# Minibinder design against a Ferruginibacter response regulator

The target was a response regulator transcription factor from Ferruginibacter, possibly just one domain of it.

Target sequence: MYNILIVEDEVELSHLYVRLFSLCRYRIKVVSAGKDIHAVITDYQPDVILLDIYLRGEDGRDICKEIKQIHQNIPIILVSTANQLKQMADACGADDYIEKPFDIYNIMNKVARWGKGCEKLKLDSAK

Starting binder: QNLSEEEILPKAFNIVFYFWVEKGVKSLKELLANEDFKEVLKDNFSDDDIKKVYEFLEEVIKESQ

This is the structural model for those sequences.
Amino acid sequence: MYNILIVEDEVELSHLYVRLFSLCRYRIKVVSAGKDIHAVITDYQPDVILLDIYLRGEDGRDICKEIKQIHQNIPIILVSTANQLKQMADACGADDYIEKPFDIYNIMNKVARWGKGCEKLKLDSAK
Amino acid sequence: QNLSEEEILPKAFNIVFYFWVEKGVKSLKELLANEDFKEVLKDNFSDDDIKKVYEFLEEVIKESQ
């Protein structure tokens, strides 16, 4: 079972994410931008992080950089309506990006790709 | 056609998220009153499945209070 951490400040969307991904056999935790993200990551052990760029009072790009400084091996997917999202993802060290509005199946496919798919390929080609 | 919850909710979520992002809907309560949303649901779901979508969204509204 894959552990998804979602950084999202909108309460109704947070509840939608939890209901939706739970039905698709993912374990989901949603946190707002004001949480101690390092403590959350240490406790929850996410396989992938979905991170909105535009959060109340914080910039998701700064959060991405902060996470990568300590948790470099955890995939981060930026989610936004922002123009130049690829450039923003590259600059903050994010592994991938998704433009809003999005197809929920596209999110599920990217989560599966970054969560365990890459690890399985690495095991087959172990150093 | 009667779809399972695992089939209905992802499709409904795509429509909800479209209205949230592209149409500027600010709440699920506003969305449930939106006539364009109702018409899009009719294009994508049977009447029985639409009932399940509304029940789901009403549950989320209740949980968010």
């Amino acid at each position: 079972m894959y552990n998804i951490l979602i950084v999202e400040d909108e309460v109704e969307l947070s509840h939608l994410y939890v209901r939706l991904f739970s039905l698709c056999r993912y374990r989901i935790k949603v946190v707002s931008a004001g949480k101690d993200i390092h403590a959350v990551i240490t406790d929850y052990q996410p396989d992938v992080i979905l991170l909105d760029i535009y959060l109340r009072g914080e910039d998701g790009r700064d959060i991405c950089k902060e996470i990568k400084q300590i948790h470099q091996n955890i995939p981060i997917i930026l989610v936004s309506t922002a123009n130049q999202l690829k450039q923003m993802a590259d600059a903050c060290g994010a592994d991938d990006y998704i433009e809003k509005p999005f197809d929920i199946y596209n999110i599920m496919n990217k989560v599966a790709r970054w969560g365990k798919g890459c690890e399985k390929l690495k095991l087959d080609s172990a150093k | 056609q009667n779809l399972s919850e695992e089939e209905i909710l992802p499709k409904a979520f795509n429509i909800v998220f479209y209205f949230w992002v592209e149409k500027g809907v600010k709440s699920l309560k506003e969305l449930l009153a939106n006539e364009d949303f109702k018409e899009v649901l009719k294009d994508n779901f049977s009447d029985d499945d639409i009932k399940k979508v509304y029940e789901f969204l009403e549950e989320v509204i209740k949980e968010s209070q």

All structures and outcomes described here were predicted by a model, and none was measured.

## 1. L9V, N14A, E22D, L28I

In binder helix 1, L9 rested on target L23, N14 hydrogen-bonded to target D103 and the I104 backbone, and E22 touched target P101. L28, in helix 2, lay against target E12. With L9V, N14A, E22D and L28I, predicted binding was unchanged, and the starting binder remained the working design. A14 lost the hydrogen bonds and D22 left the proline, while V9 added target R19 and I28 held its place. Gains and losses may have cancelled.

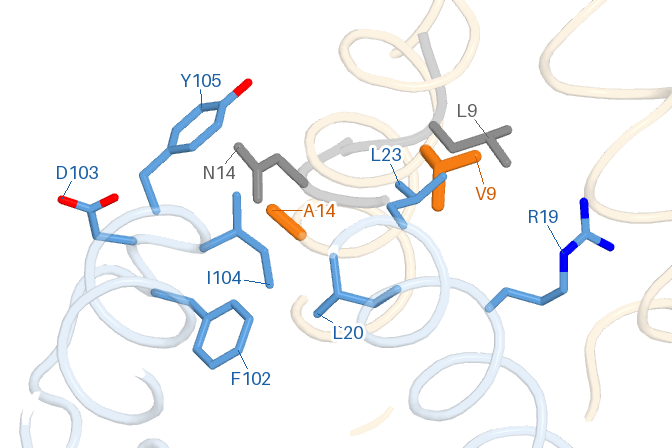
N14A and L9V near target R19, L23, D103 and I104, with old side chains gray, new ones orange and target residues blue. Dashes in these pictures mark polar contacts in a single prediction; the discussion ignores those that don't recur across predictions.

## 2. F17Y, L28K, E59D

F17Y altered a ring touching target L13 and F102, L28K the leucine on target E12, and E59D a helix 4 salt bridge to target R19. The variant was predicted to bind worse and was dropped. Y17 kept the ring's contacts, but K28 and D59 disengaged, and binder E63 also lost its bridge to target R19. Aspartate may have been too short, and lysine a poor substitute for leucine's packing.

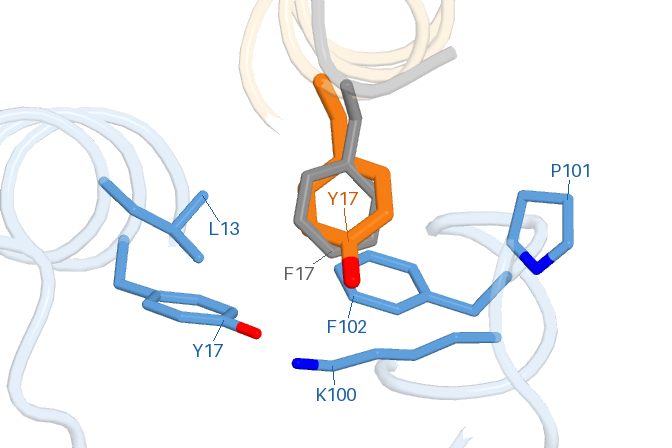
F17Y with target L13, Y17 and F102.

## 3. E22K

E22K reversed the charge of the residue lying on target P101. It made no real difference to predicted binding and was not kept. K22 touched the same proline, suggesting that this contact relied on the side chain's carbon stem more than its charge.

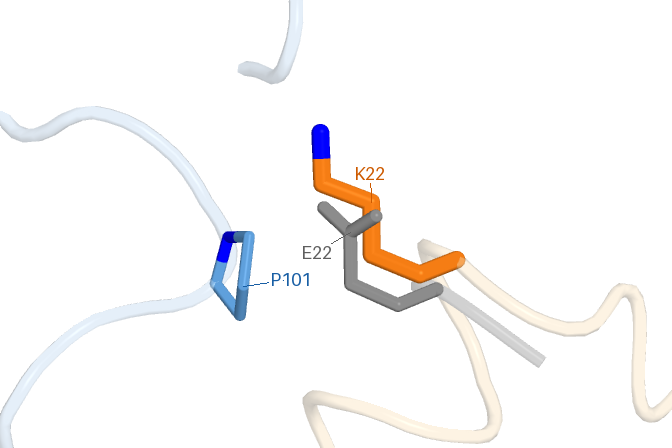
E22K beside target P101.

## 4. N2P

N2P changed an N-terminal loop residue that stood clear of the target. The mutation was computed to be neutral, so the working design stayed. P2 was also outside the interface, and binder E5 left target L23 at no apparent cost.

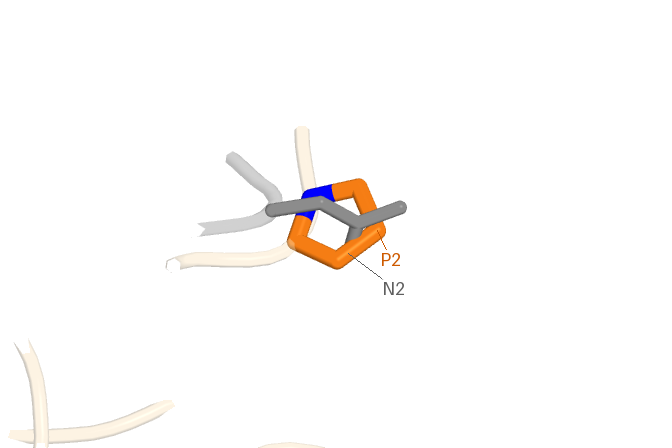
N2P, with no target residue near enough to draw.

## 5. E6D, L9V, F19L, E22K

E6D, L9V, F19L and E22K all fell in helix 1. E6 had grazed target L23, L9 had rested on it, F19 had no partner, and E22 had met target P101. This combination was predicted to bind better and became the working design.

D6 formed a salt bridge with target K120, V9 touched target L20 and L23, L19 stayed uninvolved, and K22 remained on the proline. The new charge pair may have helped, but no variant isolated it, and E22K alone had been neutral.

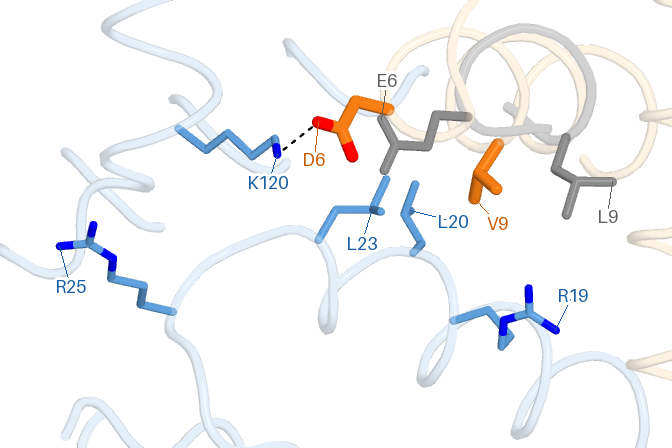
L9V and E6D near target L20, L23 and K120.

## 6. V21T, L28K, S64D

V21T changed a valine against target K100 and P101, L28K the leucine on target E12, and S64D a helix 4 serine that touched E12 and hydrogen-bonded to target H15. By the model, the result was far less likely to bind, and it was discarded. T21 shifted to target L13, while K28 and D64 lost contact. Aspartate may have been repelled by target E12, and K28 had now disengaged in two different variants.

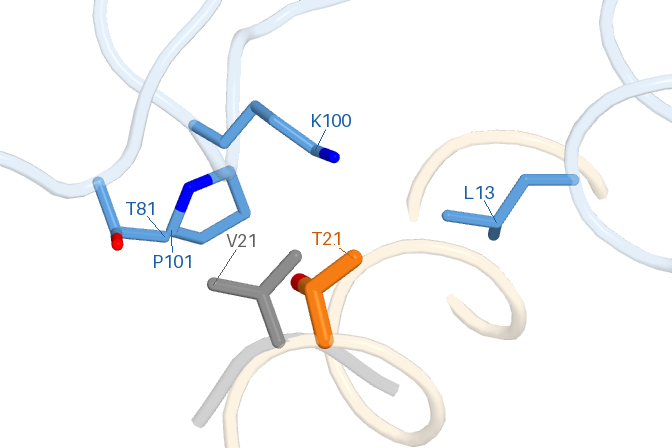
V21T among target L13, K100 and P101.

## 7. P10M, F17M, N44K

P10M replaced a proline touching target L20 and L23, and F17M a ring that now lay along target K100, P101 and F102. N44K, in helix 3, was off the interface. Together they were expected to help, and all were carried forward.

M10 spanned target L23 and I104, M17 kept the phenylalanine's partners, and K44 touched no target residue. Methionine's flexible, nonpolar chain plausibly suited this hydrophobic surface, and removing proline may have steadied helix 1, though these effects were not separated.

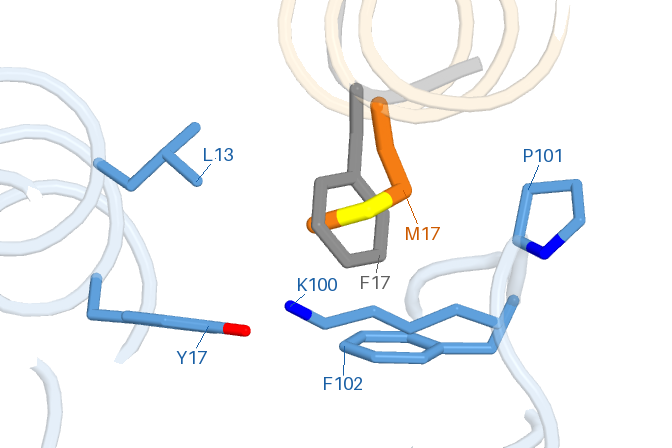
F17M against target K100, P101 and F102.

## 8. K52R

K52R changed a helix 4 lysine with no lasting hold on the target. The mutation was computed to be favorable and joined the working design. R52 did not engage the target either, although binder F13 gained target I104 and binder N14 recovered a hydrogen bond to target D103. Any benefit was presumably indirect, since the arginine's own contacts did not explain it.

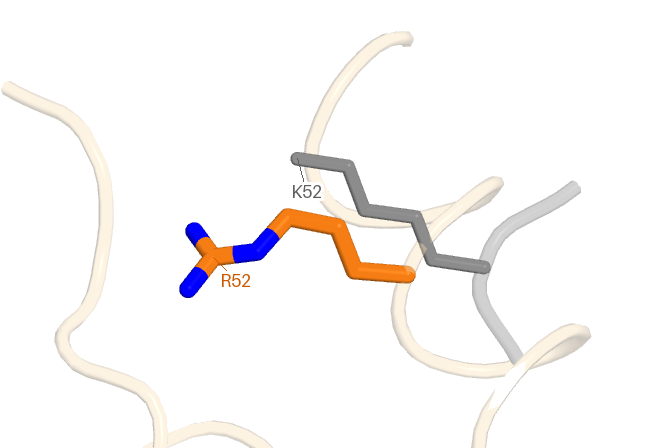
K52R, with no target residue within drawing range.

## 9. S4T

S4T added a methyl group to a loop residue outside the interface. Predicted binding held level, and serine was retained. T4 found no partner. The hydrogen bond from binder N14 to target D103 disappeared, suggesting that this bond alone counted for little.

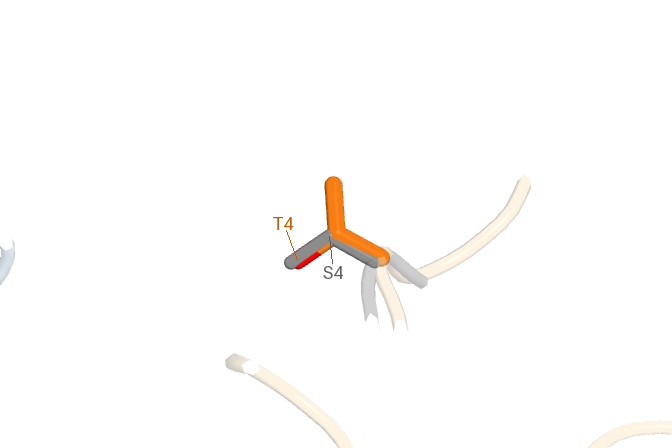
S4T, with no target residue nearby to show.

## 10. F13M, V21W, E63L, S64T

F13M replaced a ring nestled among target L16, Y17, L20, F102 and I104, and V21W the valine on target K100 and P101. E63L and S64T changed residues bonded to target H15, with E63 also bridging to target R19. The set was expected to hurt and was not adopted.

M13 lost target Y17 and F102, L63 lost its polar bonds, and T64 touched the histidine without a hydrogen bond. W21 added target L13, but that apparently could not offset the lost aromatic packing and polar links.

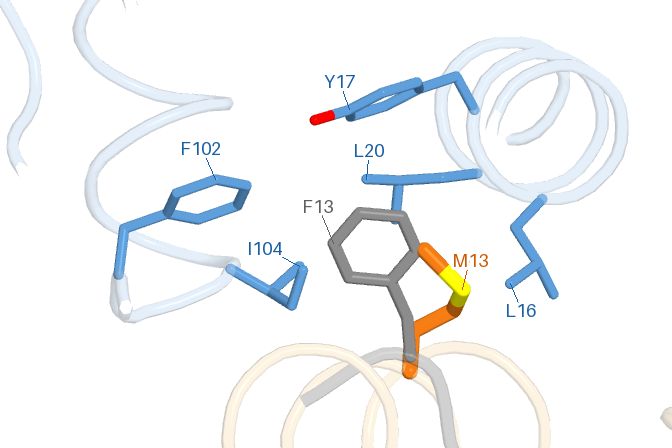
F13M among target L16, Y17, L20, F102 and I104.

## 11. E5D, V16A, D49N

V16A shortened a helix 1 valine resting on target L16, while E5D and D49N changed residues away from the interface. The model made this variant less likely to bind, so the working design stood. A16 only brushed the leucine, and D5 and N49 stayed out of contact. Thinner hydrophobic packing was the most direct explanation, though not an isolated one.

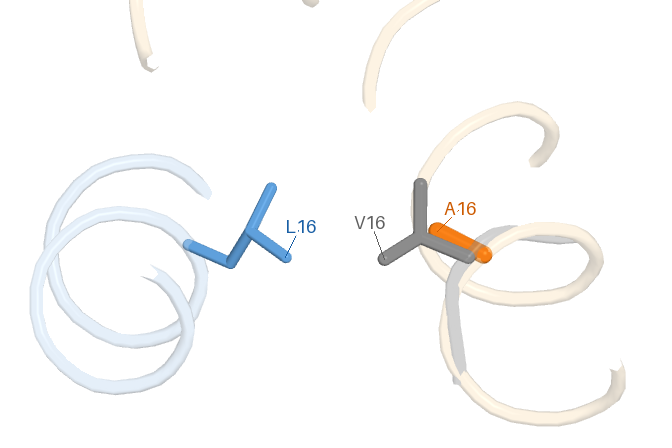
V16A beside target L16.

## 12. A12G, V16A, V40I

V16A again trimmed the valine on target L16, this time with A12G in helix 1 and V40I in helix 3, at positions without target partners. These mutations were computed to be unfavorable and were set aside. A16 lost the leucine altogether, and neither G12 nor I40 reached the target. This strengthened the case for valine, although glycine may also have loosened the helix.

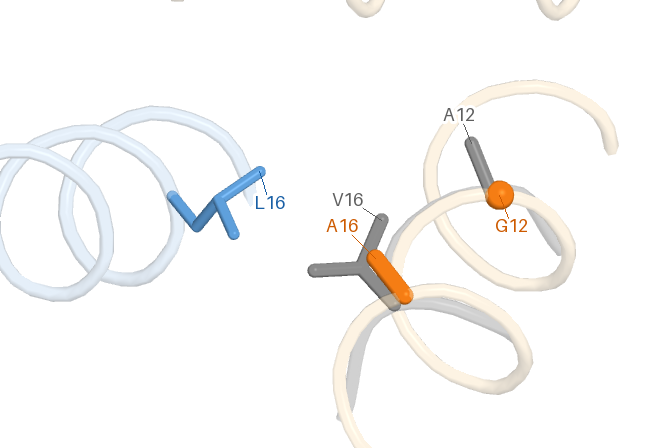
V16A and A12G with target L16.

## 13. K22P, V60N, S64N

K22P changed the lysine on target P101. In helix 4, V60N changed a valine on target L16, and S64N the serine touching target E12 and H15. The variant was predicted to bind far worse and was rejected.

P22 and N60 kept their partners, and N64 still hydrogen-bonded to the histidine, but binder M10 lost target L23 and binder W20 lost target L13. Proline may have distorted helix 1, and a polar amide probably sat poorly against leucine.

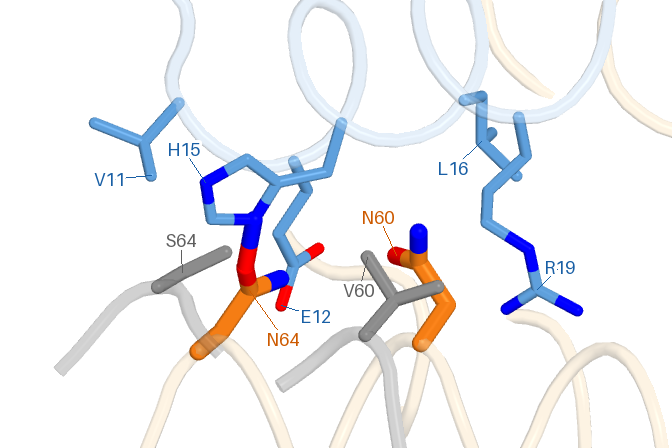
S64N and V60N near target E12, H15 and L16.

## 14. M10E, N14V, K22D, S64T

M10E altered the methionine on target L23 and I104, and N14V the asparagine bonded to target D103 and I104. K22D and S64T changed contacts with target P101 and H15, respectively. Binding became much less likely, by the model, and nothing was kept. The binder could not be placed reliably, so its new contacts were unknown. A carboxylate on a hydrophobic patch near target D103 was one plausible cause.

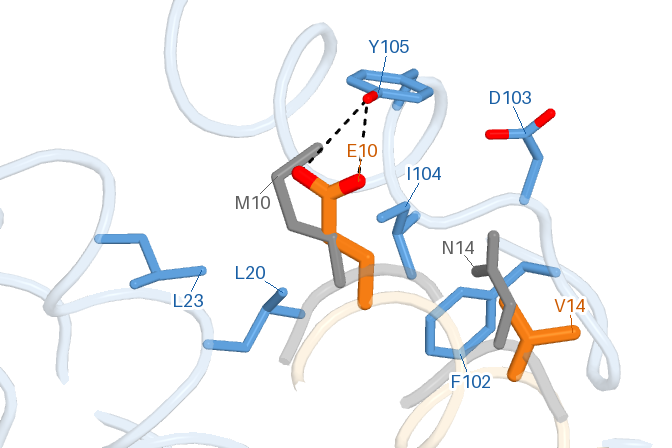
M10E and N14V near target L23, D103 and I104.

## 15. V16Q, V21F, K22Q

V16Q, V21F and K22Q changed helix 1 residues that had touched, in turn, target L16, the K100–P101 pair and P101. They were computed to be strongly unfavorable, leaving the working design in place. No trustworthy arrangement of the complex emerged. Glutamine may have been too polar at position 16, while bulk at 21 was an uncertain culprit because W21 had been accommodated in round 10.

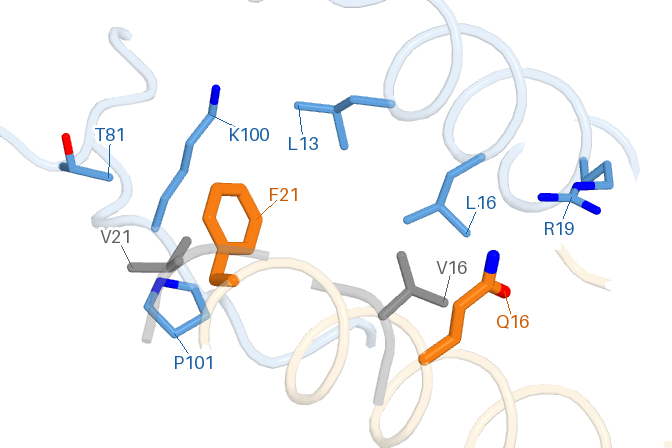
V21F and V16Q near target L16, K100 and P101.

## 16. M17V

M17V shortened the side chain lying on target P101 and F102. On its own it was predicted to bind worse, so methionine stayed. V17 touched the same residues, and the hydrogen bond from binder N14 to target D103 lapsed, as it had harmlessly in round 9. The contacts therefore explained little. Valine may have filled the space less well, and its branched shape generally suits helices less than methionine's.

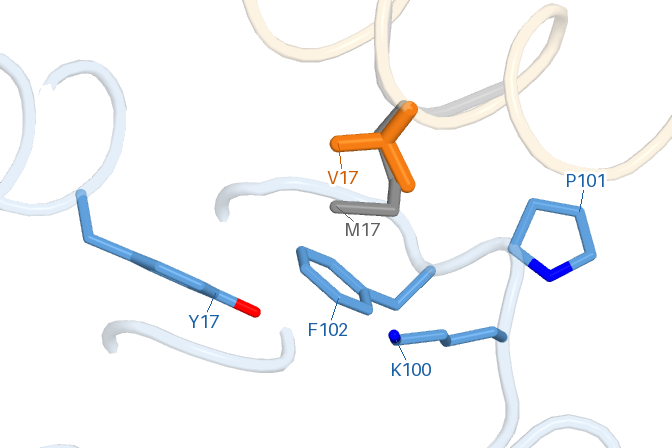
M17V against target P101 and F102.

## 17. V21A, K22Y, F56I, E59P

V21A and K22Y changed the residues at the target's K100–P101 loop. F56I replaced a ring on target L16 and R19, and E59P removed a salt bridge to that arginine. The group was expected to hurt greatly and was dropped. The model gave no dependable binding position. Proline could have disrupted helix 4, and the smaller residues at 21 and 56 could have weakened packing.

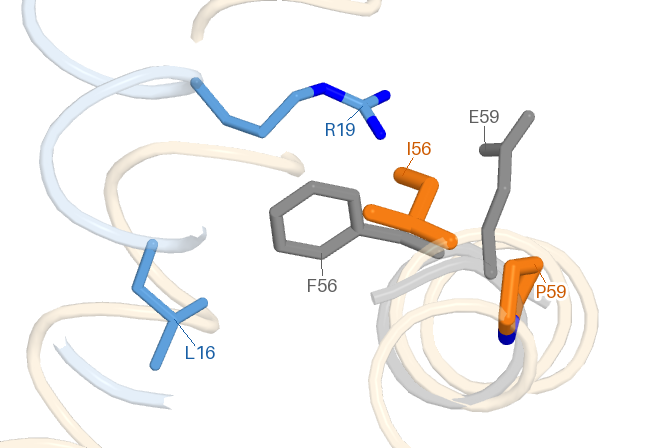
F56I and E59P laid onto the earlier design's pose, with target L16 and R19.

## 18. S4T, L31V, E58L

S4T in the loop, L31V in helix 2 and E58L in helix 4 all changed residues clear of the target. The variant was about as likely to bind, by the model, and was not taken forward. The new side chains also stayed clear, and binder Y18 left target P101 without evident penalty.

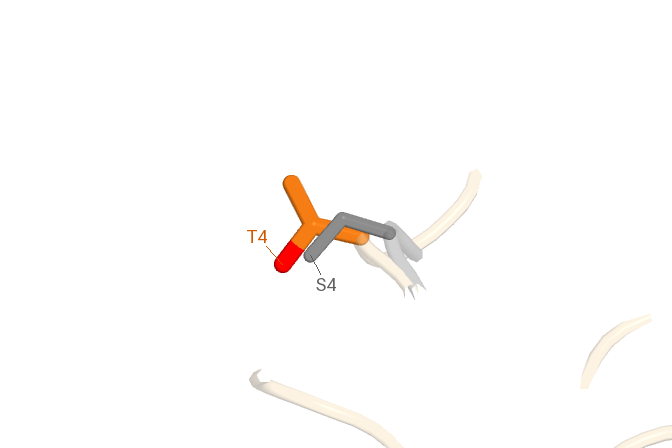
S4T, with no target residue close enough to appear.

## 19. V9I, M10A, W20M, E39K

V9I changed the valine on target R19 and L23, M10A the methionine on target L23 and I104, and W20M a helix 1 tryptophan on target E10 and L13. E39K lay off the interface. The combination was computed to be unfavorable and was discarded.

I9 kept only the leucine, A10 kept only the isoleucine, and neither M20 nor K39 engaged the target. Shrinking the large side chains at 10 and 20 probably left too little nonpolar surface in contact.

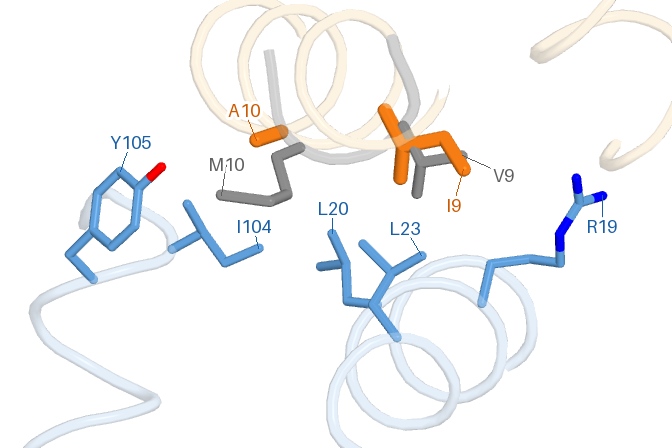
M10A and V9I near target R19, L23 and I104.

## The final design and what the target wanted

The best design came from round 8 and carried E6D, L9V, P10M, F17M, F19L, E22K, N44K and K52R. It was predicted to bind far better than the start, with a confidently modelled interface, although binder D6 now touched target L23 instead of K120.

Final binder: QNLSEDEIVMKAFNIVMYLWVKKGVKSLKELLANEDFKEVLKDKFSDDDIKRVYEFLEEVIKESQ

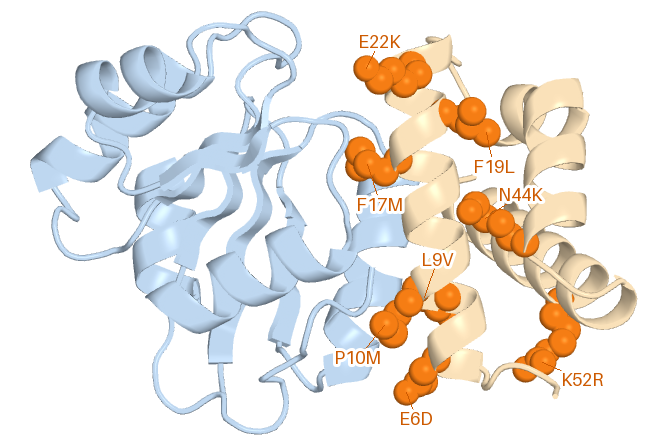
The final complex, with the target pale blue, the binder pale orange and side chains that differ from the start as orange spheres.

The predictions favored a nonpolar face on binder helix 1, with aromatic F13 amid target L16, Y17, L20, F102 and I104. Around it sat methionines at 10 and 17, valines at 16 and 21, and W20 on target E10 and L13. Binder L28, F56 and V60 added hydrophobic cover over target L16.

At the rim, the favored designs paired binder E59 and E63 with target R19, and a small, neutral S64 with target H15. Binder N14 hydrogen-bonded to target D103 and I104, but seemed more negotiable. Position 22 accepted either charge, and R52 was favored without touching the target.

The predictions argued against valine at 17 and, less firmly because the mutations came in groups, against smaller side chains at 10, 13, 16 and 20. The same caution applied to polar or charged replacements at 10, 16, 28 and 60, aspartate at 59 or 64, and new prolines within the binding helices.